# A helical minibinder against a Chitinophagaceae DUF1573 protein

The binder covers a patch of β-strands and adjoining loops on a DUF1573 domain-containing protein from Chitinophagaceae. A leucine and a methionine give this surface a hydrophobic centre, bordered by a glycine-rich loop and several charged side chains. The binder, 70 residues long, meets it with two helices.

Target sequence: MKAILLLSAAAVTLAACNANDSSAGAQSDSAHRARAEQVMQDTANFTTIEWLDSTNQDLGKVMMGAKVEVVWRFRNSGNKPLVIERAQPGCGCTVAEKPEAPIAPGGEGRIRATFDSEGRAGSNHKNVLVMANTKPRQDHDLQFSIEVGNQ

Starting binder: SEELRRILRIIRNFIEDIEENIRELRQVIRRALESGPSPDQLREIRRRIRNIFDQIEFLVEYIRFAIARA

Modelled complex:
Amino acid sequence: MKAILLLSAAAVTLAACNANDSSAGAQSDSAHRARAEQVMQDTANFTTIEWLDSTNQDLGKVMMGAKVEVVWRFRNSGNKPLVIERAQPGCGCTVAEKPEAPIAPGGEGRIRATFDSEGRAGSNHKNVLVMANTKPRQDHDLQFSIEVGNQ
Amino acid sequence: SEELRRILRIIRNFIEDIEENIRELRQVIRRALESGPSPDQLREIRRRIRNIFDQIEFLVEYIRFAIARA
């Protein structure tokens, strides 16, 4: 009786060490996903963001071939660390940069985008979609417009 | 609702941007096939493919968050 129980405990331990994800792995993966989803929906860890620059900027006119920089400054106006999770440009013509470290309460940061005007004569309306741990919304659509002259 | 309409417009615009990026990639590939691909053209093709995959991955994440909020 005692020897059988010791073998059963050892087998459970070895199965966990082998990283076999039959049933235990499936339950662990589901639990991890559920906790992650709850955290992303749990506003207790959310802060607020104040945009110090307009979220829809008109950059005026440029000559074709110019590379144009646009910046959106912000402040963490809440009481939790602010994390910029993603900064995703819509156009392949646009490269975006974001802070990689959390921004402390009261701290400042910036989102920077570089637009390549080559081959884009005329009116251009572009964006960077930012995801952050902010309330009331997590998504921030940072827009710019630019008129590209012909060459 | 107004918020849901805003989210749906963001999704639609992002899909249209991905479609444009794919059209541009096809043009780059067509030119490379016509001229015989150079190393610079192959590097540009790889970069454009990575960017499109990153955009698709992001859109899936964004749609998942949008569904969770509905």

All structures and outcomes here are computed predictions, and none comes from an assay. Each step makes one or two replacements in the parent, the best binder so far, and is judged against it.

## Step 1: p.Phe65Asp

Binder Phe65, on helix 2, rests on target Met131. In the p.Phe65Asp variant, predicted recognition of the target is poorer, and the parent stays. Asp65 finds no lasting partner, probably because a short, charged side chain cannot cover a methionine.

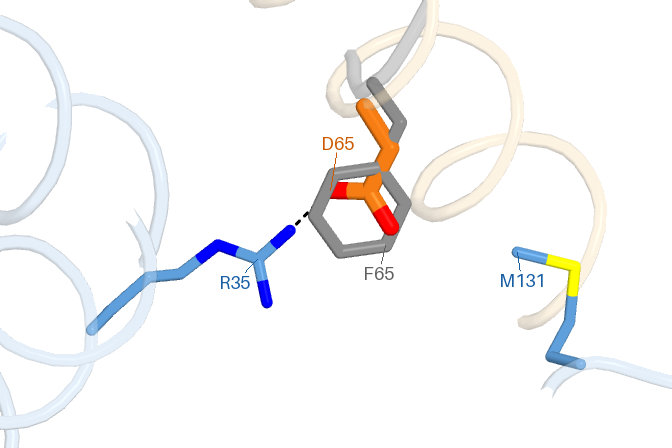
Close-up of p.Phe65Asp, with the old side chain in gray, the new one in orange, and target Arg35 and Met131 in blue. In every panel, a dashed line is a polar contact in that particular model; the discussion ignores those that don't recur across predictions.

## Step 2: p.Phe58Asn

Binder Phe58, on helix 2, lies across target Arg86, Gln88, Leu129 and Met131. The computed outcome of p.Phe58Asn is a greatly destabilized complex, so it is dropped. The variant cannot be placed reliably on the target, leaving its contacts unknown. Loss of a broad nonpolar surface is a plausible cause.

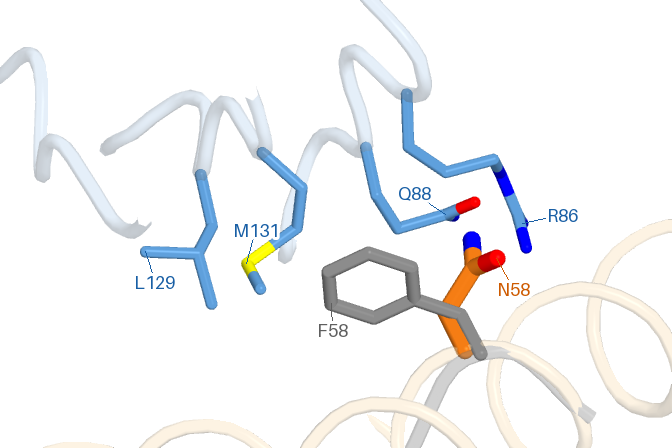
The p.Phe58Asn variant laid onto the parent's pose, with target Arg86, Gln88, Leu129 and Met131.

## Step 3: p.Phe65Trp

Binder Phe65, which contacts target Met131, becomes a larger aromatic residue. With p.Phe65Trp, the target is expected to be held more tightly, and this variant becomes the parent. Trp65 keeps Met131, reaches target Gln138 and Asp139, and hydrogen-bonds to Gln138. The indole likely suits this border between nonpolar and polar surface because it offers both a wide face and an NH donor.

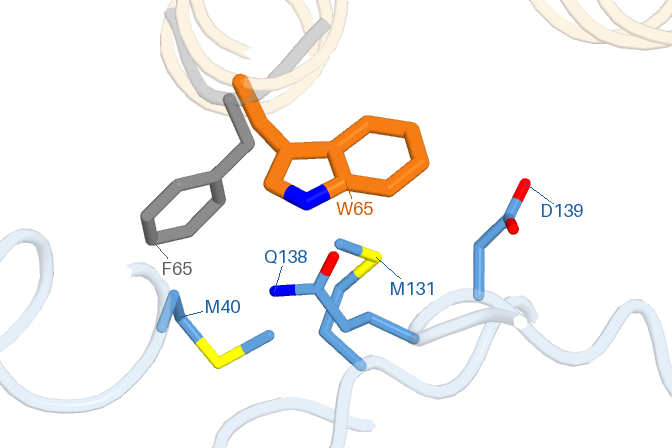
Binder p.Phe65Trp with target Met131, Gln138 and Asp139.

## Step 4: p.Asn21Asp

Binder Asn21, on helix 1, hydrogen-bonds to the backbone of target Gly90 and Gly92. In the p.Asn21Asp variant, modelled recognition is far better, and the replacement is carried forward.

Asp21 keeps the Gly92 bond and forms a salt bridge with target Arg120. Binder Asp17 gains contact with target Cys91 and a salt bridge to Lys126, while binder Gln55 loses its bond to target Pro89. Negative charge may suit this basic patch, but the Asp21 bridge does not persist in later parents, so better seating against the loop may matter more.

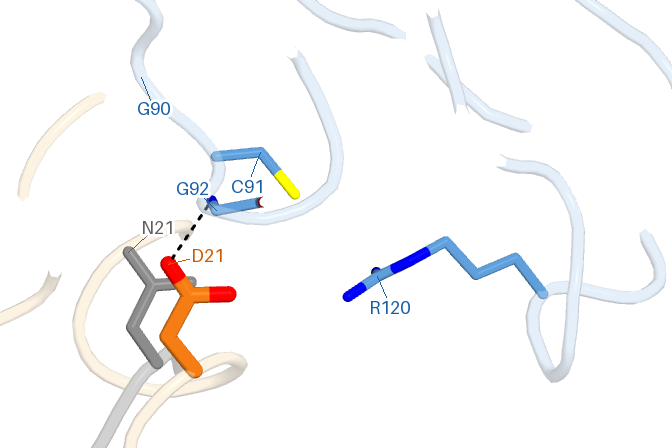
Binder p.Asn21Asp with target Gly90, Cys91, Gly92 and Arg120.

## Step 5: p.Glu20Asp

Binder Glu20, on helix 1, forms salt bridges with target Arg120 and Lys126. The shortening in p.Glu20Asp is predicted to leave the complex about as stable, and the parent stays. Asp20 holds neither partner, which suggests that these bridges add little.

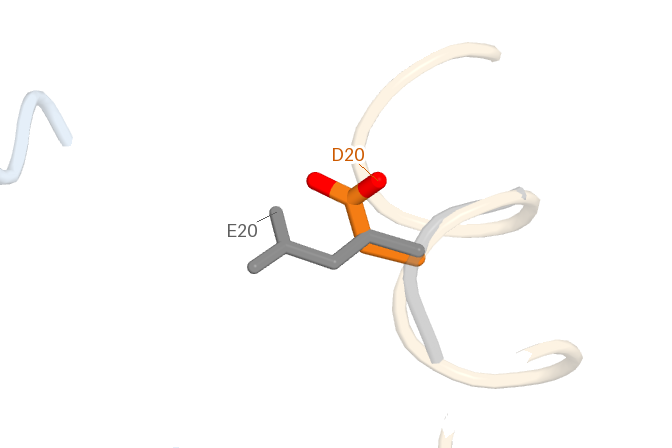
Binder p.Glu20Asp, with no target residue near enough to be drawn.

## Step 6: p.Phe58Tyr

Binder Phe58 gains a hydroxyl on the ring that covers target Arg86, Gln88, Leu129 and Met131. Should p.Phe58Tyr be adopted, a weaker hold is predicted, so phenylalanine stays. Tyr58 touches Arg86 and Gln88 but leaves Leu129 and Met131. The cost of burying a hydroxyl may push the ring off the hydrophobic centre.

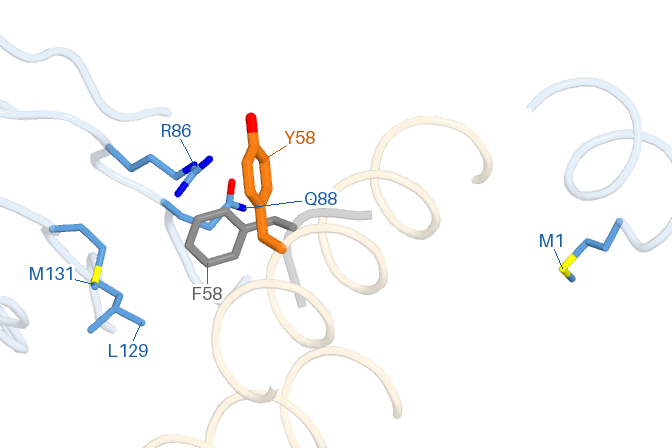
Binder p.Phe58Tyr with target Arg86, Gln88, Leu129 and Met131.

## Step 7: p.Ile10Gln

Binder Ile10, on helix 1, sits against target Leu129 and Asp141. In the p.Ile10Gln variant, predicted recognition is essentially intact, and the parent stays. Gln10 trades Leu129 for a hydrogen bond to Asp141. The pose shifts, separating binder Phe14 from target Pro89, and binder Asp17 from target Cys91 and Lys126. The new bond may offset these losses.

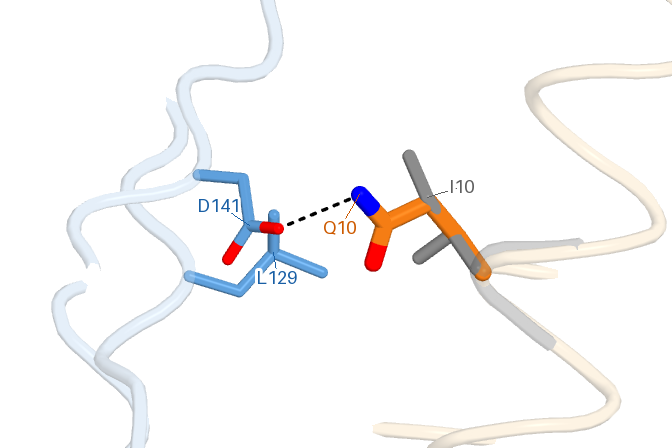
Binder p.Ile10Gln with target Leu129 and Asp141, the parent laid onto the new pose.

## Step 8: p.Glu24Tyr

Binder Glu24, on helix 1, pairs with target Arg120. The modelled outcome of p.Glu24Tyr is a complex of similar stability, and it is not kept. Tyr24 leans on Arg120 and hydrogen-bonds to the backbone of target Gly119, apparently an even exchange for the salt bridge.

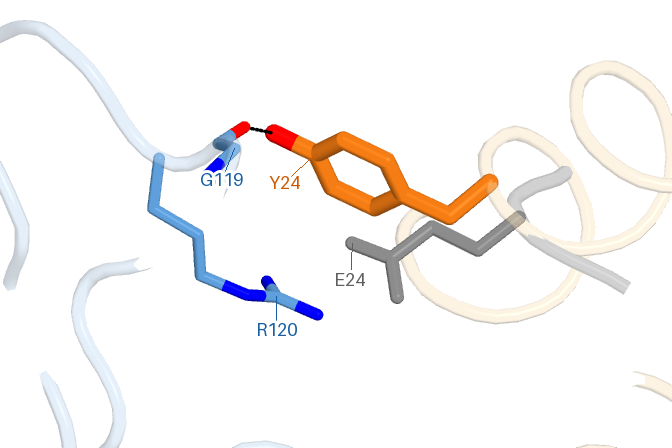
Binder p.Glu24Tyr with target Gly119 and Arg120.

## Step 9: p.Asn13Gln and p.Gln55Ile

Binder Asn13, on helix 1, has no consistent partner, while Gln55, on helix 2, hydrogen-bonds to the backbone of target Gly90. With p.Asn13Gln and p.Gln55Ile, the target is predicted to be held more tightly, and both enter the parent.

Gln13 lies against target Asn127 and hydrogen-bonds to Gln143 and the His125 backbone. Ile55 only grazes the target from Gln88 to Gly92. Glutamine's longer reach is an attractive explanation, but neither replacement is tested alone.

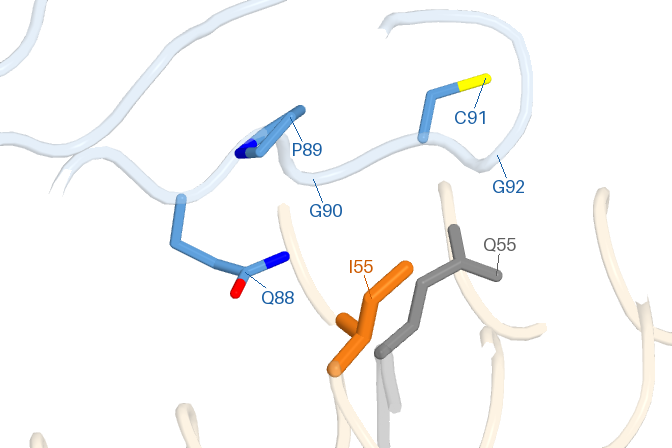
Binder p.Gln55Ile with target Gln88 through Gly92.

## Step 10: p.Gln13Asn and p.Phe14Arg

Binder Gln13 engages target His125, Asn127 and Gln143, and its neighbour Phe14 covers target Gln88, Pro89, Gly90 and Leu129. In the variant with p.Gln13Asn and p.Phe14Arg, computed recognition is far poorer, and both are dropped.

Asn13 loses hold of the target. Arg14 still touches Gly90 and Leu129, and hydrogen-bonds to Asn127 and the backbone of Gln88 and Pro89. Binder Ile10 leaves Leu129, and binder Asp21 takes over from Asp17 against target Cys91. A charge beside the hydrophobic centre may compound the loss of glutamine's bonds, though the effects cannot be separated.

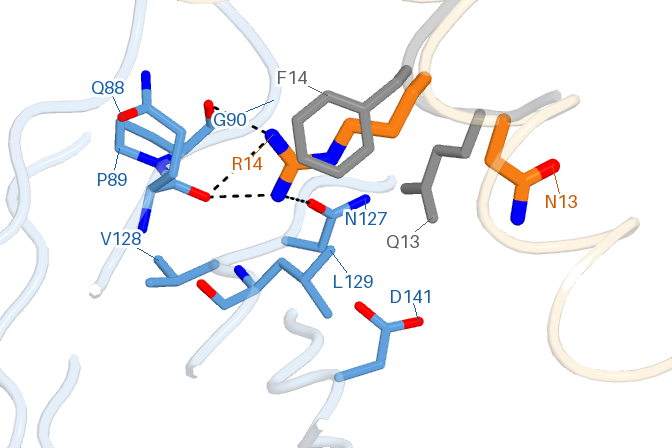
Binder p.Gln13Asn and p.Phe14Arg with target Gln88, Pro89, Gly90, Asn127 and Leu129.

## Step 11: p.Arg6His and p.Tyr62Leu

Binder Arg6, on helix 1, forms a salt bridge with target Asp139 and lies against the like-charged Arg137. Binder Tyr62, on helix 2, covers target Leu129, Met131 and Asp139, hydrogen-bonding to the last. Together, p.Arg6His and p.Tyr62Leu are predicted to destabilize the complex, and neither is kept.

His6 hydrogen-bonds to Asp139, which binder Ile7 now touches, and Leu62 reaches only Leu129. Binder Gln13 and Trp65 lose their bonds to target His125 and Gln138, respectively. Reduced packing, the lost salt bridge or both could be responsible.

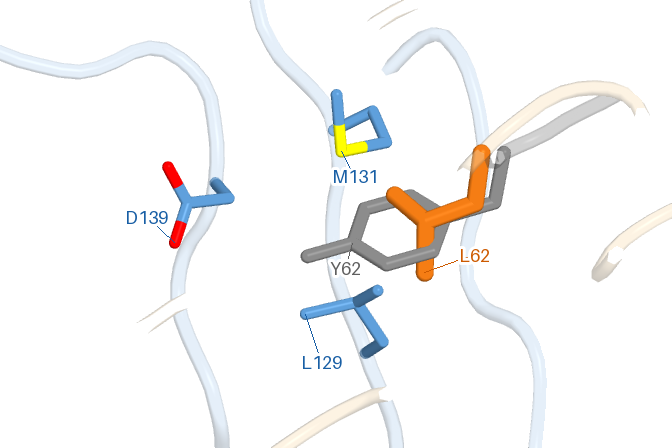
Binder p.Tyr62Leu with target Leu129, Met131 and Asp139.

## Step 12: p.Glu3Leu

Binder Glu3, early in helix 1, pairs with target Arg137 but sits near the like-charged Asp139. Should p.Glu3Leu be adopted, the target is expected to be held about equally tightly, so the parent stays. Leu3 merely brushes Arg137. Removing an attraction and a repulsion together may have little net effect.

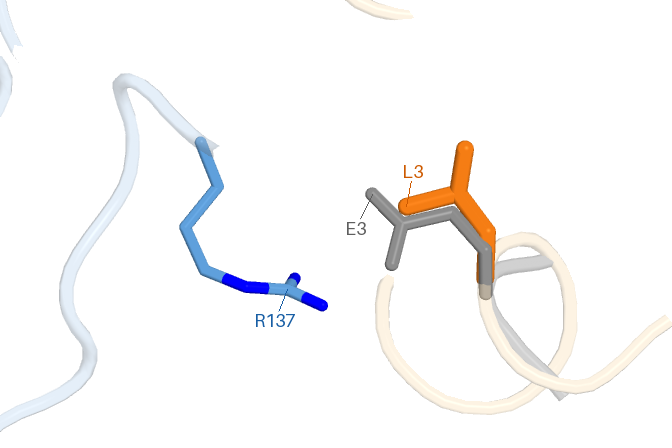
Binder p.Glu3Leu with target Arg137.

## Step 13: p.Phe58Glu

Binder Phe58 spans target Arg86, Gln88, Leu129 and Met131. In the p.Phe58Glu variant, predicted recognition is poorer, and the parent stays. Glu58 touches Gln88 and forms a salt bridge with Arg86, while binder Glu61 loses its own. The bridge thus only changes hands, which probably cannot repay the lost packing against Leu129 and Met131.

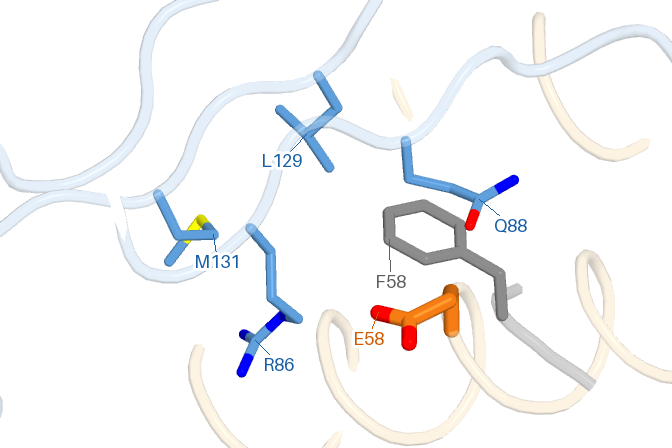
Binder p.Phe58Glu with target Arg86, Gln88, Leu129 and Met131.

## Step 14: p.Glu24Asp

Binder Glu24, paired with target Arg120, is shortened by one carbon. The computed outcome of p.Glu24Asp is roughly unchanged stability, and it is not carried forward. Asp24 keeps the salt bridge, so either length appears adequate.

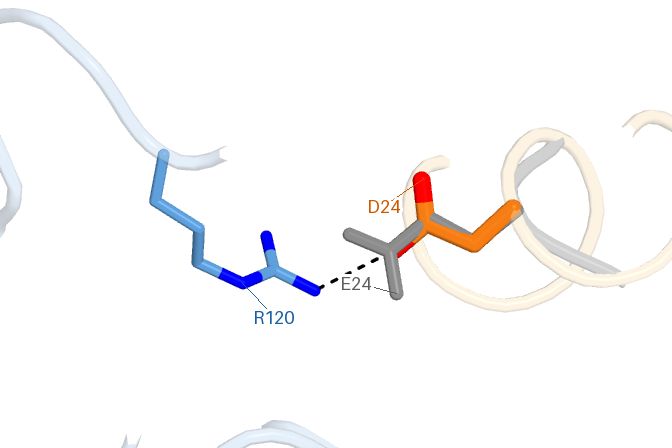
Binder p.Glu24Asp with target Arg120.

## Step 15: p.Asp21Thr and p.Glu61Asn

Binder Asp21 hydrogen-bonds to the backbone of target Gly92, and binder Glu61, on helix 2, pairs with target Arg86. With p.Asp21Thr and p.Glu61Asn, the predicted hold is about as tight as before, and the parent stays. Thr21 keeps the Gly92 bond, while Asn61 has no regular partner. Unless opposing effects cancel, neither charge seems essential in this parent.

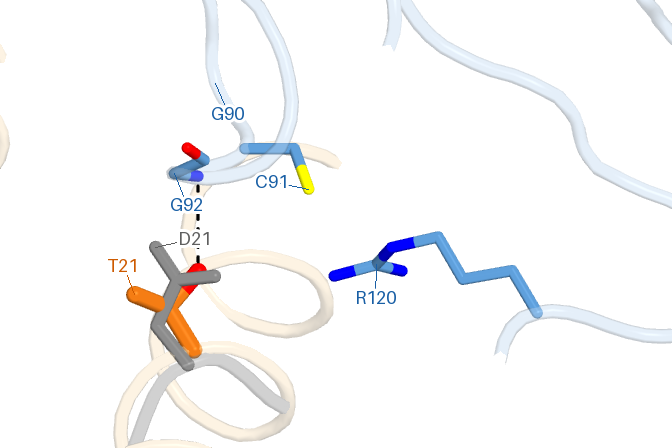
Binder p.Asp21Thr with target Gly90, Cys91, Gly92 and Arg120.

## Step 16: p.Ile10Lys

Binder Ile10 contacts target Leu129 and Asp141. In the p.Ile10Lys variant, modelled recognition is poorer, so isoleucine stays. Lys10 leaves Leu129 and forms a salt bridge with Asp141. Binder Gln13 loses its bond to target His125, and binder Phe14 loses target Pro89. Since glutamine also gives up Leu129 without penalty, the charge or the disturbance to Gln13 is a likelier cause.

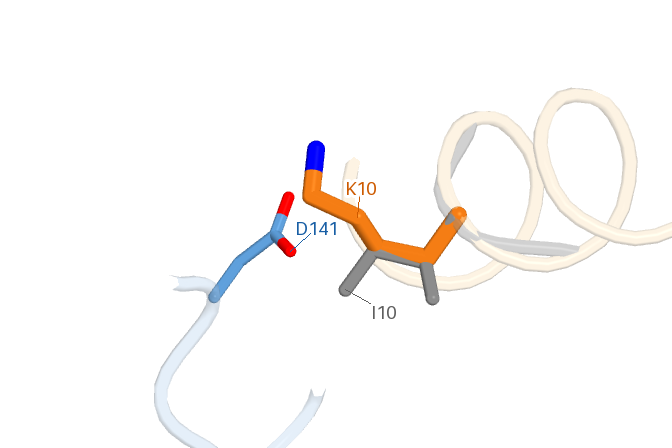
Binder p.Ile10Lys with target Leu129 and Asp141, the parent laid onto the new pose.

## Step 17: p.Asn51Glu

Binder Asn51, on helix 2, skims target Gly92. The predicted outcome of p.Asn51Glu is a complex about as stable, and the parent stays. Glu51 makes the same faint contact, so the position is probably too peripheral for its charge to matter.

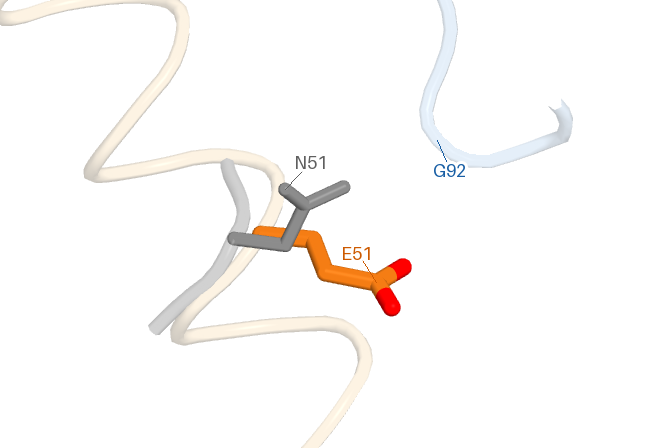
Binder p.Asn51Glu with target Gly92.

## Step 18: p.Asp17Tyr

Binder Asp17, on helix 1, fits against target Gly90 and Cys91 and pairs with Lys126. Should p.Asp17Tyr be adopted, the target is expected to be held more weakly, so aspartate stays. Tyr17 touches Gly90 and Lys126 and hydrogen-bonds to the backbone of target His125, but the salt bridge is gone. Binder Gln13 loses its contacts with target His125, Asn127 and Gln143, suggesting that the ring crowds it out.

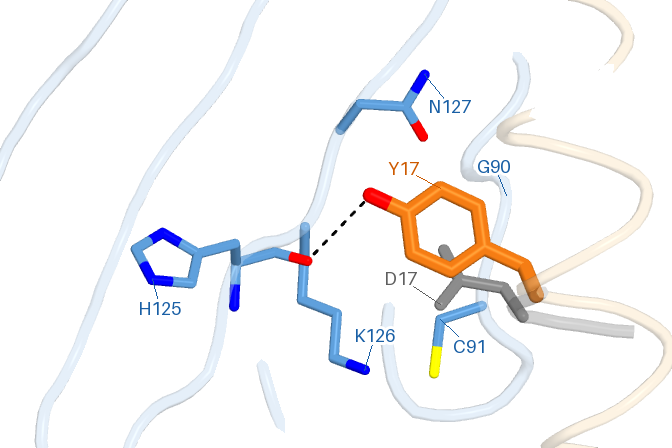
Binder p.Asp17Tyr with target Gly90, Cys91, His125, Lys126 and Asn127.

## The resulting design

The best design carries p.Asn13Gln, p.Asn21Asp, p.Gln55Ile and p.Phe65Trp. Its predicted binding is far better than that of the starting binder, and its interface is modelled with confidence.

Final binder: SEELRRILRIIRQFIEDIEEDIRELRQVIRRALESGPSPDQLREIRRRIRNIFDIIEFLVEYIRWAIARA

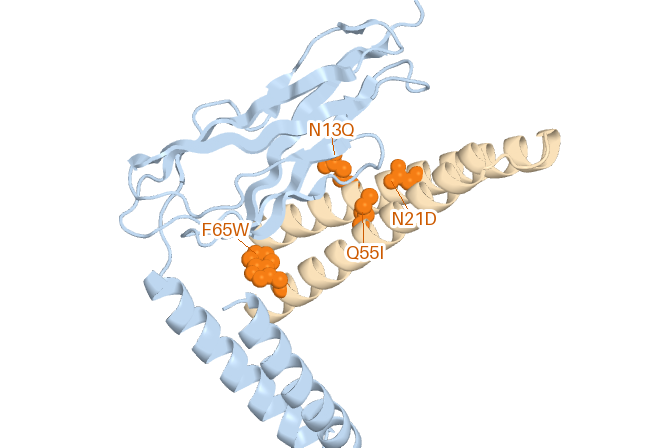
The whole final complex, with the target in pale blue, the binder in pale orange, and side chains that differ from the start as orange spheres.

## What this target wants from a binder

The predictions favor aromatic cover over target Leu129 and Met131, supplied by binder Phe14, Phe58, Tyr62 and Trp65. The evidence is clearest at position 58, where phenylalanine outperforms every alternative tried, and at 65, where tryptophan does best. Positions 14 and 62 are tested only in paired replacements.

Along helix 1, they favor polar side chains sized to reach the target's backbone and nearby residues without crowding each other. These are glutamine at 13 (introduced together with isoleucine at 55), aspartate at 17 near target Lys126, and a small residue at 21 that bonds to target Gly92. Aspartate does much better there than asparagine, and threonine may also serve. Binder positions 3, 20, 24, 51 and probably 61 tolerate the replacements tried, and position 10 accepts isoleucine or glutamine.

The predictions disfavor added polarity at binder position 58, aspartate at 65, lysine at 10, a bulky ring at 17 and possibly arginine at 14. A new salt bridge or hydrogen bond is generally a poor trade when it uncovers the hydrophobic centre or displaces binder Gln13.